Q: The target is the monooxygenase YcnE, with this sequence: MLIVHAKLPILPEKREEFLGAVTGLIEASNAEEGVLSYRLFESVDTPNEFLMFEHYVDDAALTTHLQSPHFQAAGGALGGWLSGPPSVTKHEAGEGVDVPLG

The starting design is an 81-residue minibinder: SLEAFRRLPPAKQEKIRRLANQIAFMMMINDDYYPNMIARTREAGEADAEAKVRQLKAEHRAKMEKLTRKFREGLAEIINN

This is the structural model for those sequences.
């Protein structure tokens, strides 16, 4: 399984355009069979610093996602929204196990 | 080479295509971000604008060099295993 972190610092003046565009991206991405989770988070203490948390069954699923029309449309616009350099990291992971919280 | 690629097993060919697509995506993001930031830096019109532009161009080149190395390392891993 793969976990992908896309750290996206967004220009404050582009925030609403970014959020509007990624709503459709998130919905379409979660409809992909090989996408286990595709969710956007924002840093509580650093406004406009977003993390897209992406969870894929394998590399083929990630490649299918990167070639999708919904990803290509959002990805093509991303550079104009960023306030700093993008950071996208891929992490190979086993199945998650619950941590008992007493 | 293209001829060496075509002689690889289909499974390895597919892994290489996936690697290339992932690297190309990362290159696309950087090829979009840096020109936009360079344009914003020049439009701001500060006295050190061209020094900052030179630094942004150097960062862009360094990112592309790193992505090329990642491709070469991933390629070698696929071929040798």
């Amino acid at each position: 399984m793969l976990i992908v972190h896309a750290k996206l610092p967004i220009l404050p003046e582009k925030r609403e355009e970014f959020l509007g565009a990624v709503t459709g991206l998130i919905e379409a991405s979660n409809a992909e069979e090989g996408v286990l989770s595709y969710r956007l988070f924002e840093s509580v203490d650093t406004p406009n610093e977003f993390l897209m948390f992406e969870h894929y069954v394998d590399d083929a699923a990630l490649t299918t996602h990167l070639q999708s029309p919904h990803f290509q449309a959002a990805g093509g616009a991303l550079g104009g929204w960023l306030s700093g350099p993008p950071s996208v990291t891929k992490h190979e992971a086993g199945e998650g196990v619950d941590v008992p919280l007493g | 080479s293209l001829e060496a690629f075509r002689r690889l097993p289909p499974a390895k060919q597919e892994k290489i295509r996936r690697l290339a697509n992932q690297i190309a995506f990362m290159m696309m993001i950087n090829d979009d971000y840096y020109p936009n930031m360079i344009a914003r830096t020049r439009e701001a019109g500060e006295a050190d604008a061209e020094a900052k532009v030179r630094q942004l161009k150097a960062e862009h080149r360094a990112k592309m060099e790193k992505l090329t190395r990642k491709f070469r390392e991933g390629l070698a891993e696929i071929i040798n295993n």

A: All structures and binding changes here come from a model's predictions, not from measurements.

Q: Judge the mutant with Q22T and M26Y, both in the binder's second helix: does binding to the target drop?

A: Yes, it is predicted to drop. Neither the starting design nor this mutant settles into a reliable position on the target, so contacts cannot explain the difference. The starting design remains the baseline, on which mutants are built until one beats it.

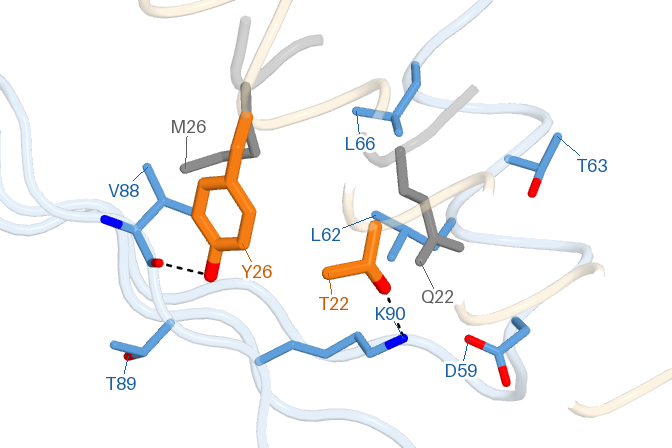
Q22T and M26Y near target D59, L62, V88 and K90, with old side chains in gray, new ones in orange and target residues in blue. These views use one predicted model apiece and draw its polar contacts as dashes; the discussion ignores those that don't recur across predictions.

Q: How is binding affected by I29W, further along that helix?

A: Negatively, in the prediction. Tryptophan is much bulkier than isoleucine, but with the binder's placement uncertain before and after, there is no particular clash to blame. I29 stays.

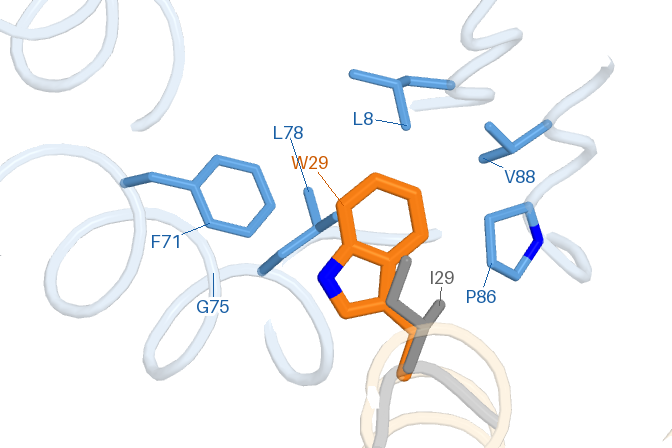
I29W with target F71, L78, P86 and V88.

Q: Can the D32V mutant out-bind the baseline?

A: No, it is predicted to fall short. The mutation trades a negative charge on the second helix for a branched hydrophobic group. The docking is still unresolved, so the cause is unclear, and the mutation is dropped.

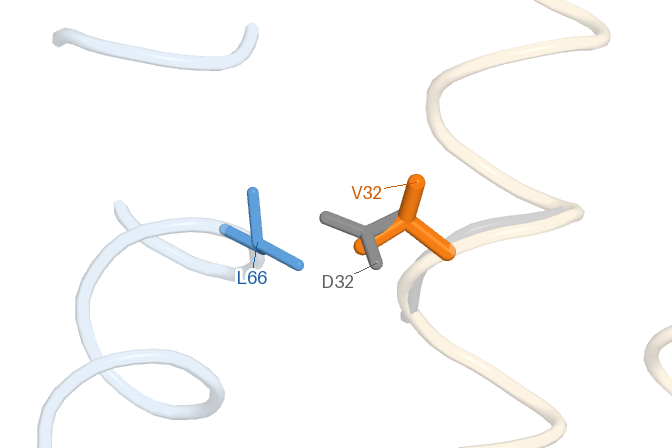
D32V near target L66, with the old binder laid onto the new pose.

Q: How would R18Q together with F25E change the interaction with the target?

A: It would be expected to weaken it. The second helix loses a positive charge and an aromatic ring while gaining an acid. No dependable complex emerges, and the effects of the two mutations cannot be separated. Neither is kept.

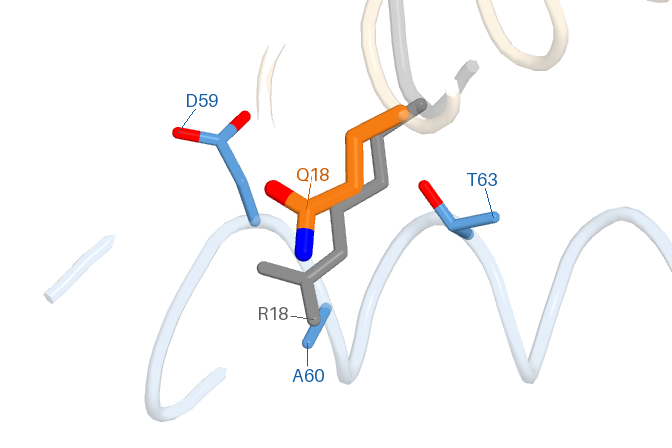
R18Q with target D59, A60 and T63.

Q: How does the mutant with R18W and R40V fare against the baseline?

A: Worse, by the prediction. Two arginines far apart on the second helix become hydrophobic, and the binder still has no clear seat on the target from which to read a reason. The baseline stands.

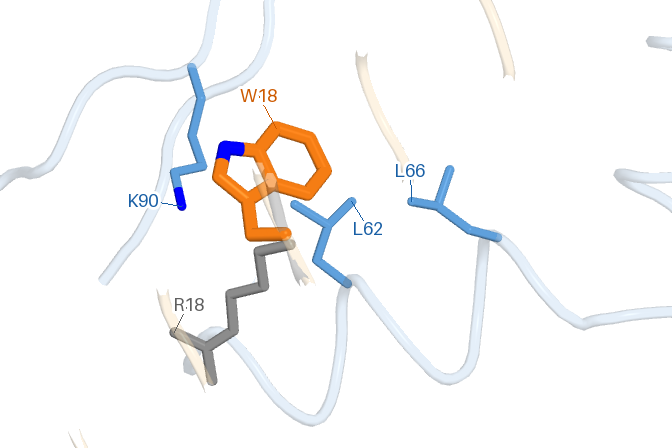
R18W near target L62, L66 and K90, with the old binder laid onto the new pose.

Q: Does R18N reduce binding to the target?

A: No, it increases predicted binding, and the binder now takes up a well-defined position. Its N18 rests against target D59 and hydrogen-bonds to target T63, both in a helix. A short amide plausibly suits this polar spot better than a long, flexible arginine. This mutant becomes the baseline.

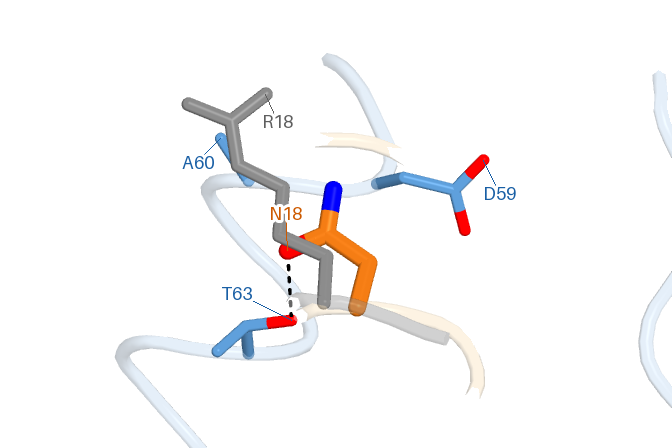
R18N with target D59, A60 and T63.

Q: Judge the mutant that adds R17I and N21T nearby: does binding drop?

A: No, predicted binding climbs. Binder position 17 makes no lasting contact with the target as either residue. Binder N21 lies against target T63 and hydrogen-bonds to Q67, whereas T21 here packs against target T63 and L66. Threonine's methyl group may suit that leucine, though neither mutation can be credited alone. Both carry forward.

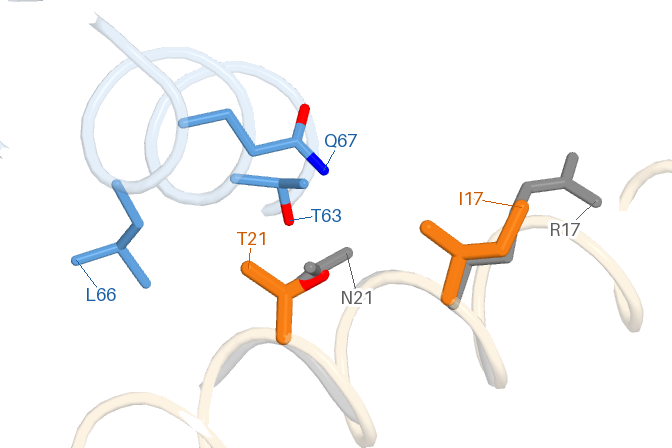
N21T and R17I with target T63, L66 and Q67.

Q: How is binding affected by R40I?

A: Very negatively, according to the model. In the baseline, binder R40 reaches a target loop, leaning on L11 and forming a salt bridge with E13. Isoleucine has neither that reach nor that charge, which may be why the binder can no longer be placed reliably. R40 stays.

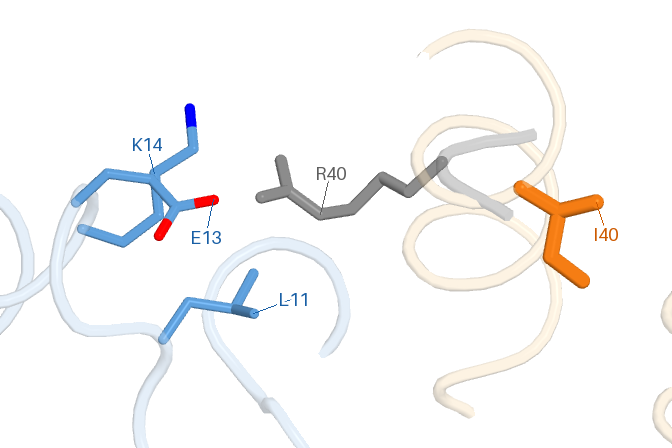
R40I near target L11, E13 and K14, with the mutant laid onto the earlier design's pose.

Q: Can the N30W mutant, changed in the middle of the same helix, out-bind the baseline?

A: Yes, it is predicted to. Binder N30 has no consistent partner on the target, while W30 lies against the target's loop prolines P85 and P86. Aromatic faces pack well on proline rings, a likely source of the gain.

Elsewhere, binder N36 picks up target G79, and binder R40 hydrogen-bonds to the backbone of target L82. Binder Q22, I29 and D32 lose packing against target L66, P86 and G79, respectively. N30W joins the baseline.

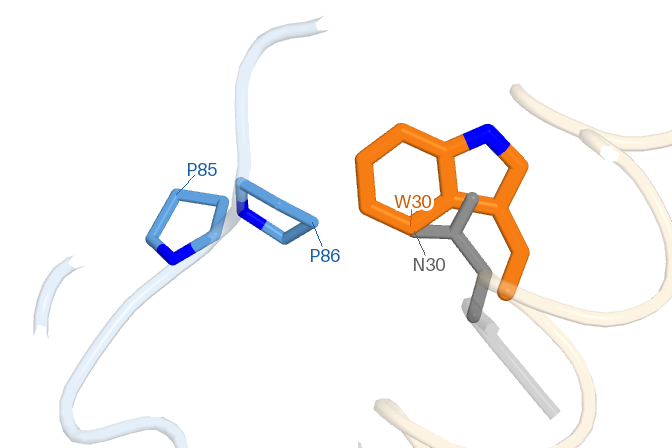
N30W with target P85 and P86.

Q: How would I29T, right next door, change the interaction?

A: It would weaken it sharply, the model predicts. Binder I29 only grazes target L78 and P86, and T29 keeps just a glancing contact with P86. Such light contacts do not account for so large a loss, although a hydroxyl may be unwelcome in these nonpolar surroundings. The baseline keeps I29.

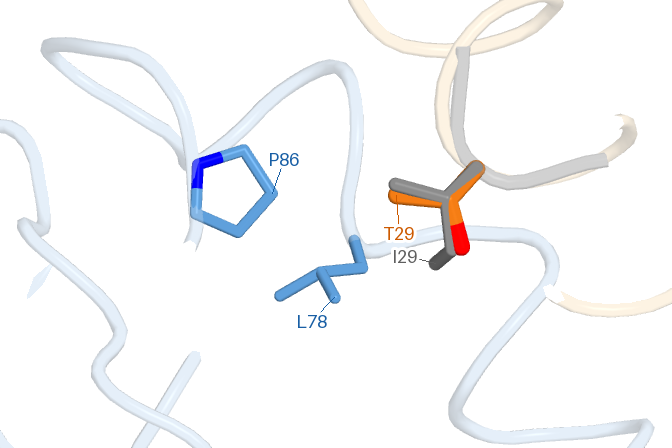
I29T with target L78 and P86.

Q: Briefly, how does the W30R mutant compare with the baseline?

A: It fares far worse in the prediction. The binder's tryptophan no longer covers target P85 and P86, and the whole arrangement becomes uncertain. Arginine is large too, but a flexible, charged chain is probably a poor substitute for a broad ring on those prolines. W30 stays.

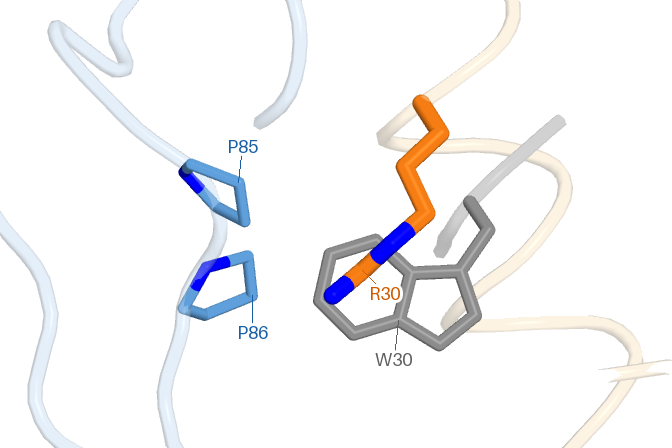
W30R with target P85 and P86.

Q: Does Q22E combined with W30H reduce binding?

A: Yes, it reduces predicted binding. Binder Q22 hydrogen-bonds to target D59 and K90 and packs against L62. E22 keeps the L62 contact and forms a salt bridge with K90, but brings its negative charge close to that of D59. Meanwhile, binder H30 merely brushes target P86, where tryptophan covers both prolines.

Binder I29, D32 and M37 gain packing against target P86, G79 and S83, respectively, and binder R40 loses its bond to the target's L82 backbone. Charge repulsion, the smaller ring or both could be responsible. Neither mutation is kept.

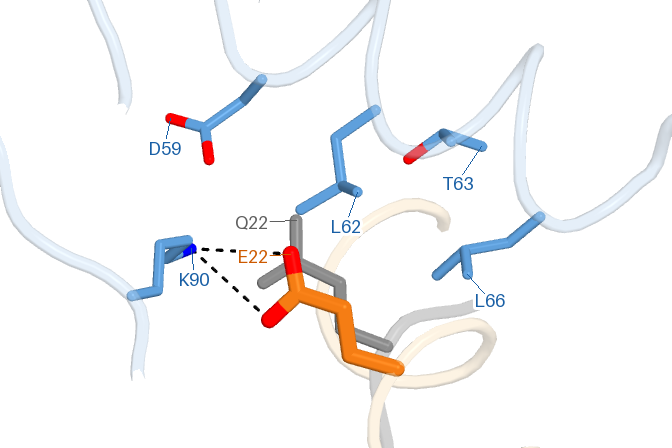
Q22E with target D59, L62 and K90.

Q: Judge the mutant with R40V on its own: does binding drop?

A: Yes, predicted binding drops steeply. In this baseline, binder R40 touches target L11 and hydrogen-bonds to the backbone of L82. With valine, no trustworthy docking remains. It cannot make that side-chain bond and is presumably too short to reach the leucine. R40 is retained.

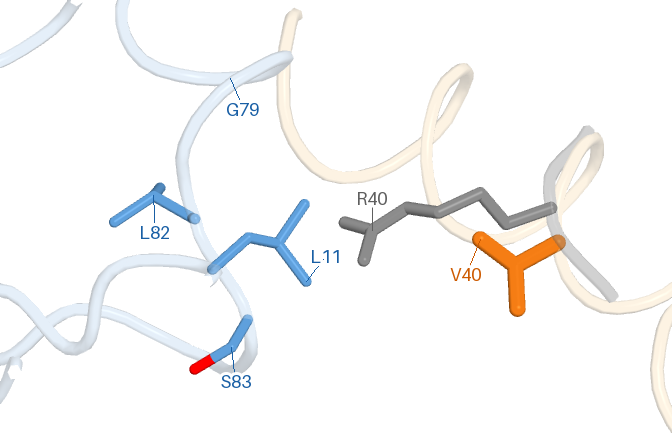
R40V near target L11, L82 and S83, with the mutant laid onto the earlier design's pose.

Q: How is binding affected by F25M?

A: It isn't, really, as far as the prediction goes. Binder F25 sits on a hydrophobic patch formed by target L66, F71 and V88. M25 holds on to L66 and F71 but loses V88, while binder M28 gains a contact with target G75. Methionine seems large and nonpolar enough to stand in, but with no clear gain the baseline keeps F25.

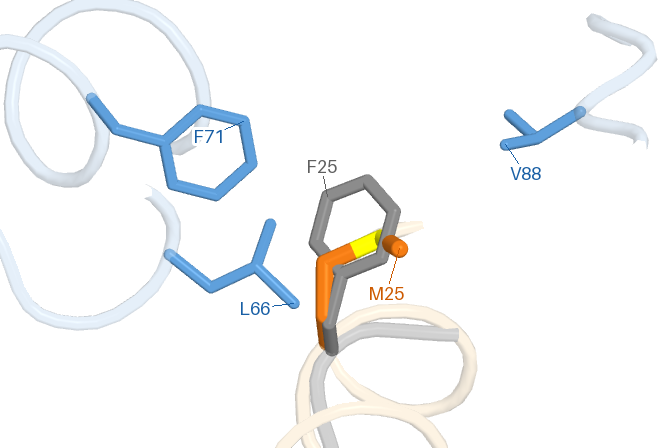
F25M with target L66, F71 and V88.

Q: Can the D32G mutant out-bind the baseline?

A: Yes, the model says it can. Binder D32 hydrogen-bonds to the backbone of target G79, which G32 hardly reaches. In exchange, binder M28 gains packing against target F71 and G75, and binder I29 against target P86.

Removing the side chain may let the helix settle closer to this glycine-rich stretch of the target. That would also fit the setback with the bulkier valine, though D32V belongs to a different baseline. D32G carries forward.

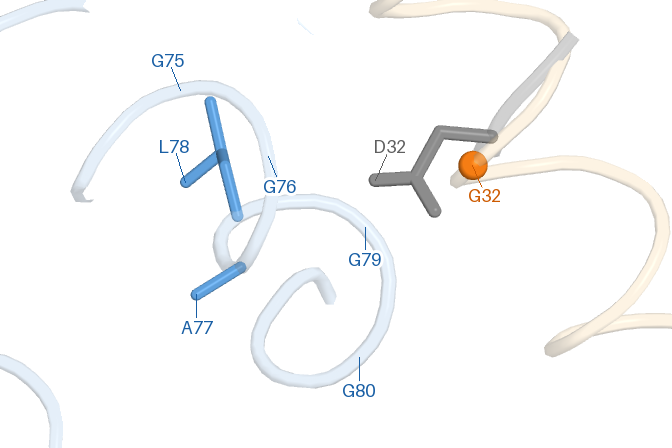
D32G with the target stretch from G75 to G80.

Q: How would R40T change the interaction?

A: It would be expected to weaken it. Here binder R40 contacts only target L11. T40 has no stable contact with the target, and binder N36 also loses its packing against target G80. Like isoleucine and valine, threonine is short and branched, which suggests that arginine's length matters even without a polar bond. R40 stays.

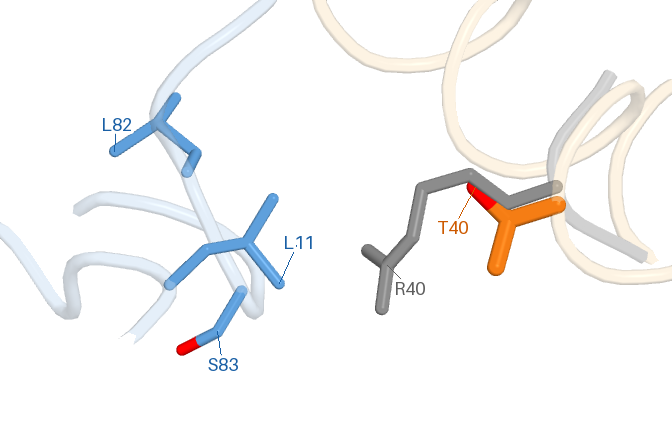
R40T with target L11, L82 and S83.

Q: In short, how does the Y33F mutant fare against the baseline?

A: About equally, in predicted binding. Either ring at binder position 33 lies against L82, G84 and P85 in the target's loop, so the ring appears to do the work and the hydroxyl to add little. The baseline keeps Y33.

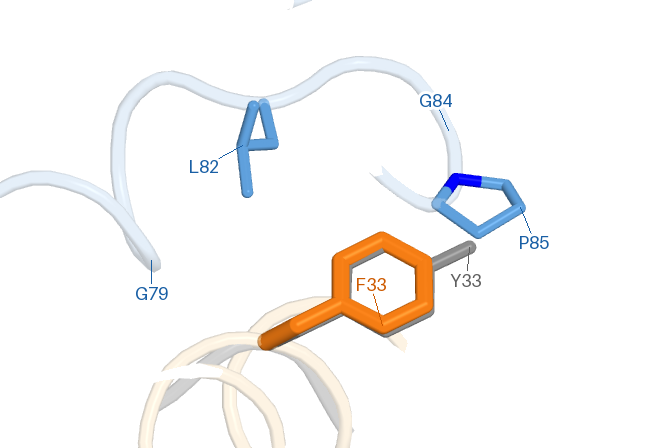
Y33F with target L82, G84 and P85.

Q: Which design comes out best overall?

A: The one carrying R17I, R18N, N21T, N30W and D32G. It is predicted to bind far better than the starting design, with a confidently modelled interface. Its sequence is: SLEAFRRLPPAKQEKIINLATQIAFMMMIWDGYYPNMIARTREAGEADAEAKVRQLKAEHRAKMEKLTRKFREGLAEIINN

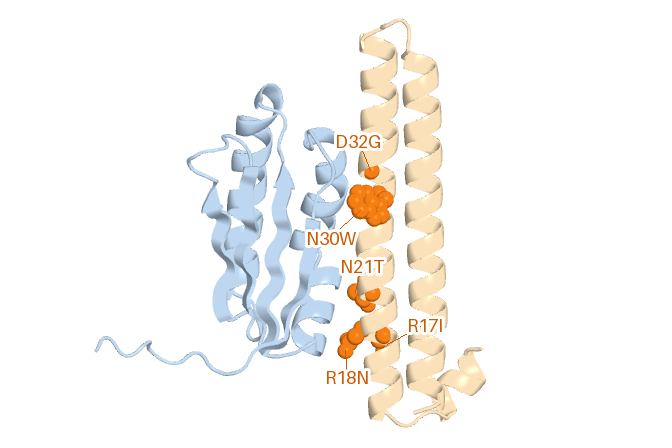
The whole final complex, with the target in pale blue, the binder in pale orange and the side chains that differ from the start as orange spheres.

Q: What does this target want from a binder?

A: The predictions favor a single helix that is polar at both ends of its contact face and mostly hydrophobic between them. At one end, they favor neutral hydrogen-bonding side chains. In the best design, binder N18 bonds to target T63, binder T21 to target Q67, and binder Q22 to target D59 and K90. An acid at position 22 is suspect, though it appears only alongside another mutation.

In the middle, they favor a large nonpolar residue at binder position 25, phenylalanine or methionine, against target L66 and F71. Binder M26 adds packing on target V88, and binder M28 on target F71 and G75. The target's loop from L82 to P86 is best met by isoleucine at 29, tryptophan at 30 and an aromatic ring at 33. Glycine at 32 seems to make room for its neighbours to pack. At the far end, binder N36 lies on target G79 and G80, and the long binder R40 reaches target L11.

The predictions argue against threonine or tryptophan at binder position 29, arginine at 30, valine at 32, and short, branched side chains at 40.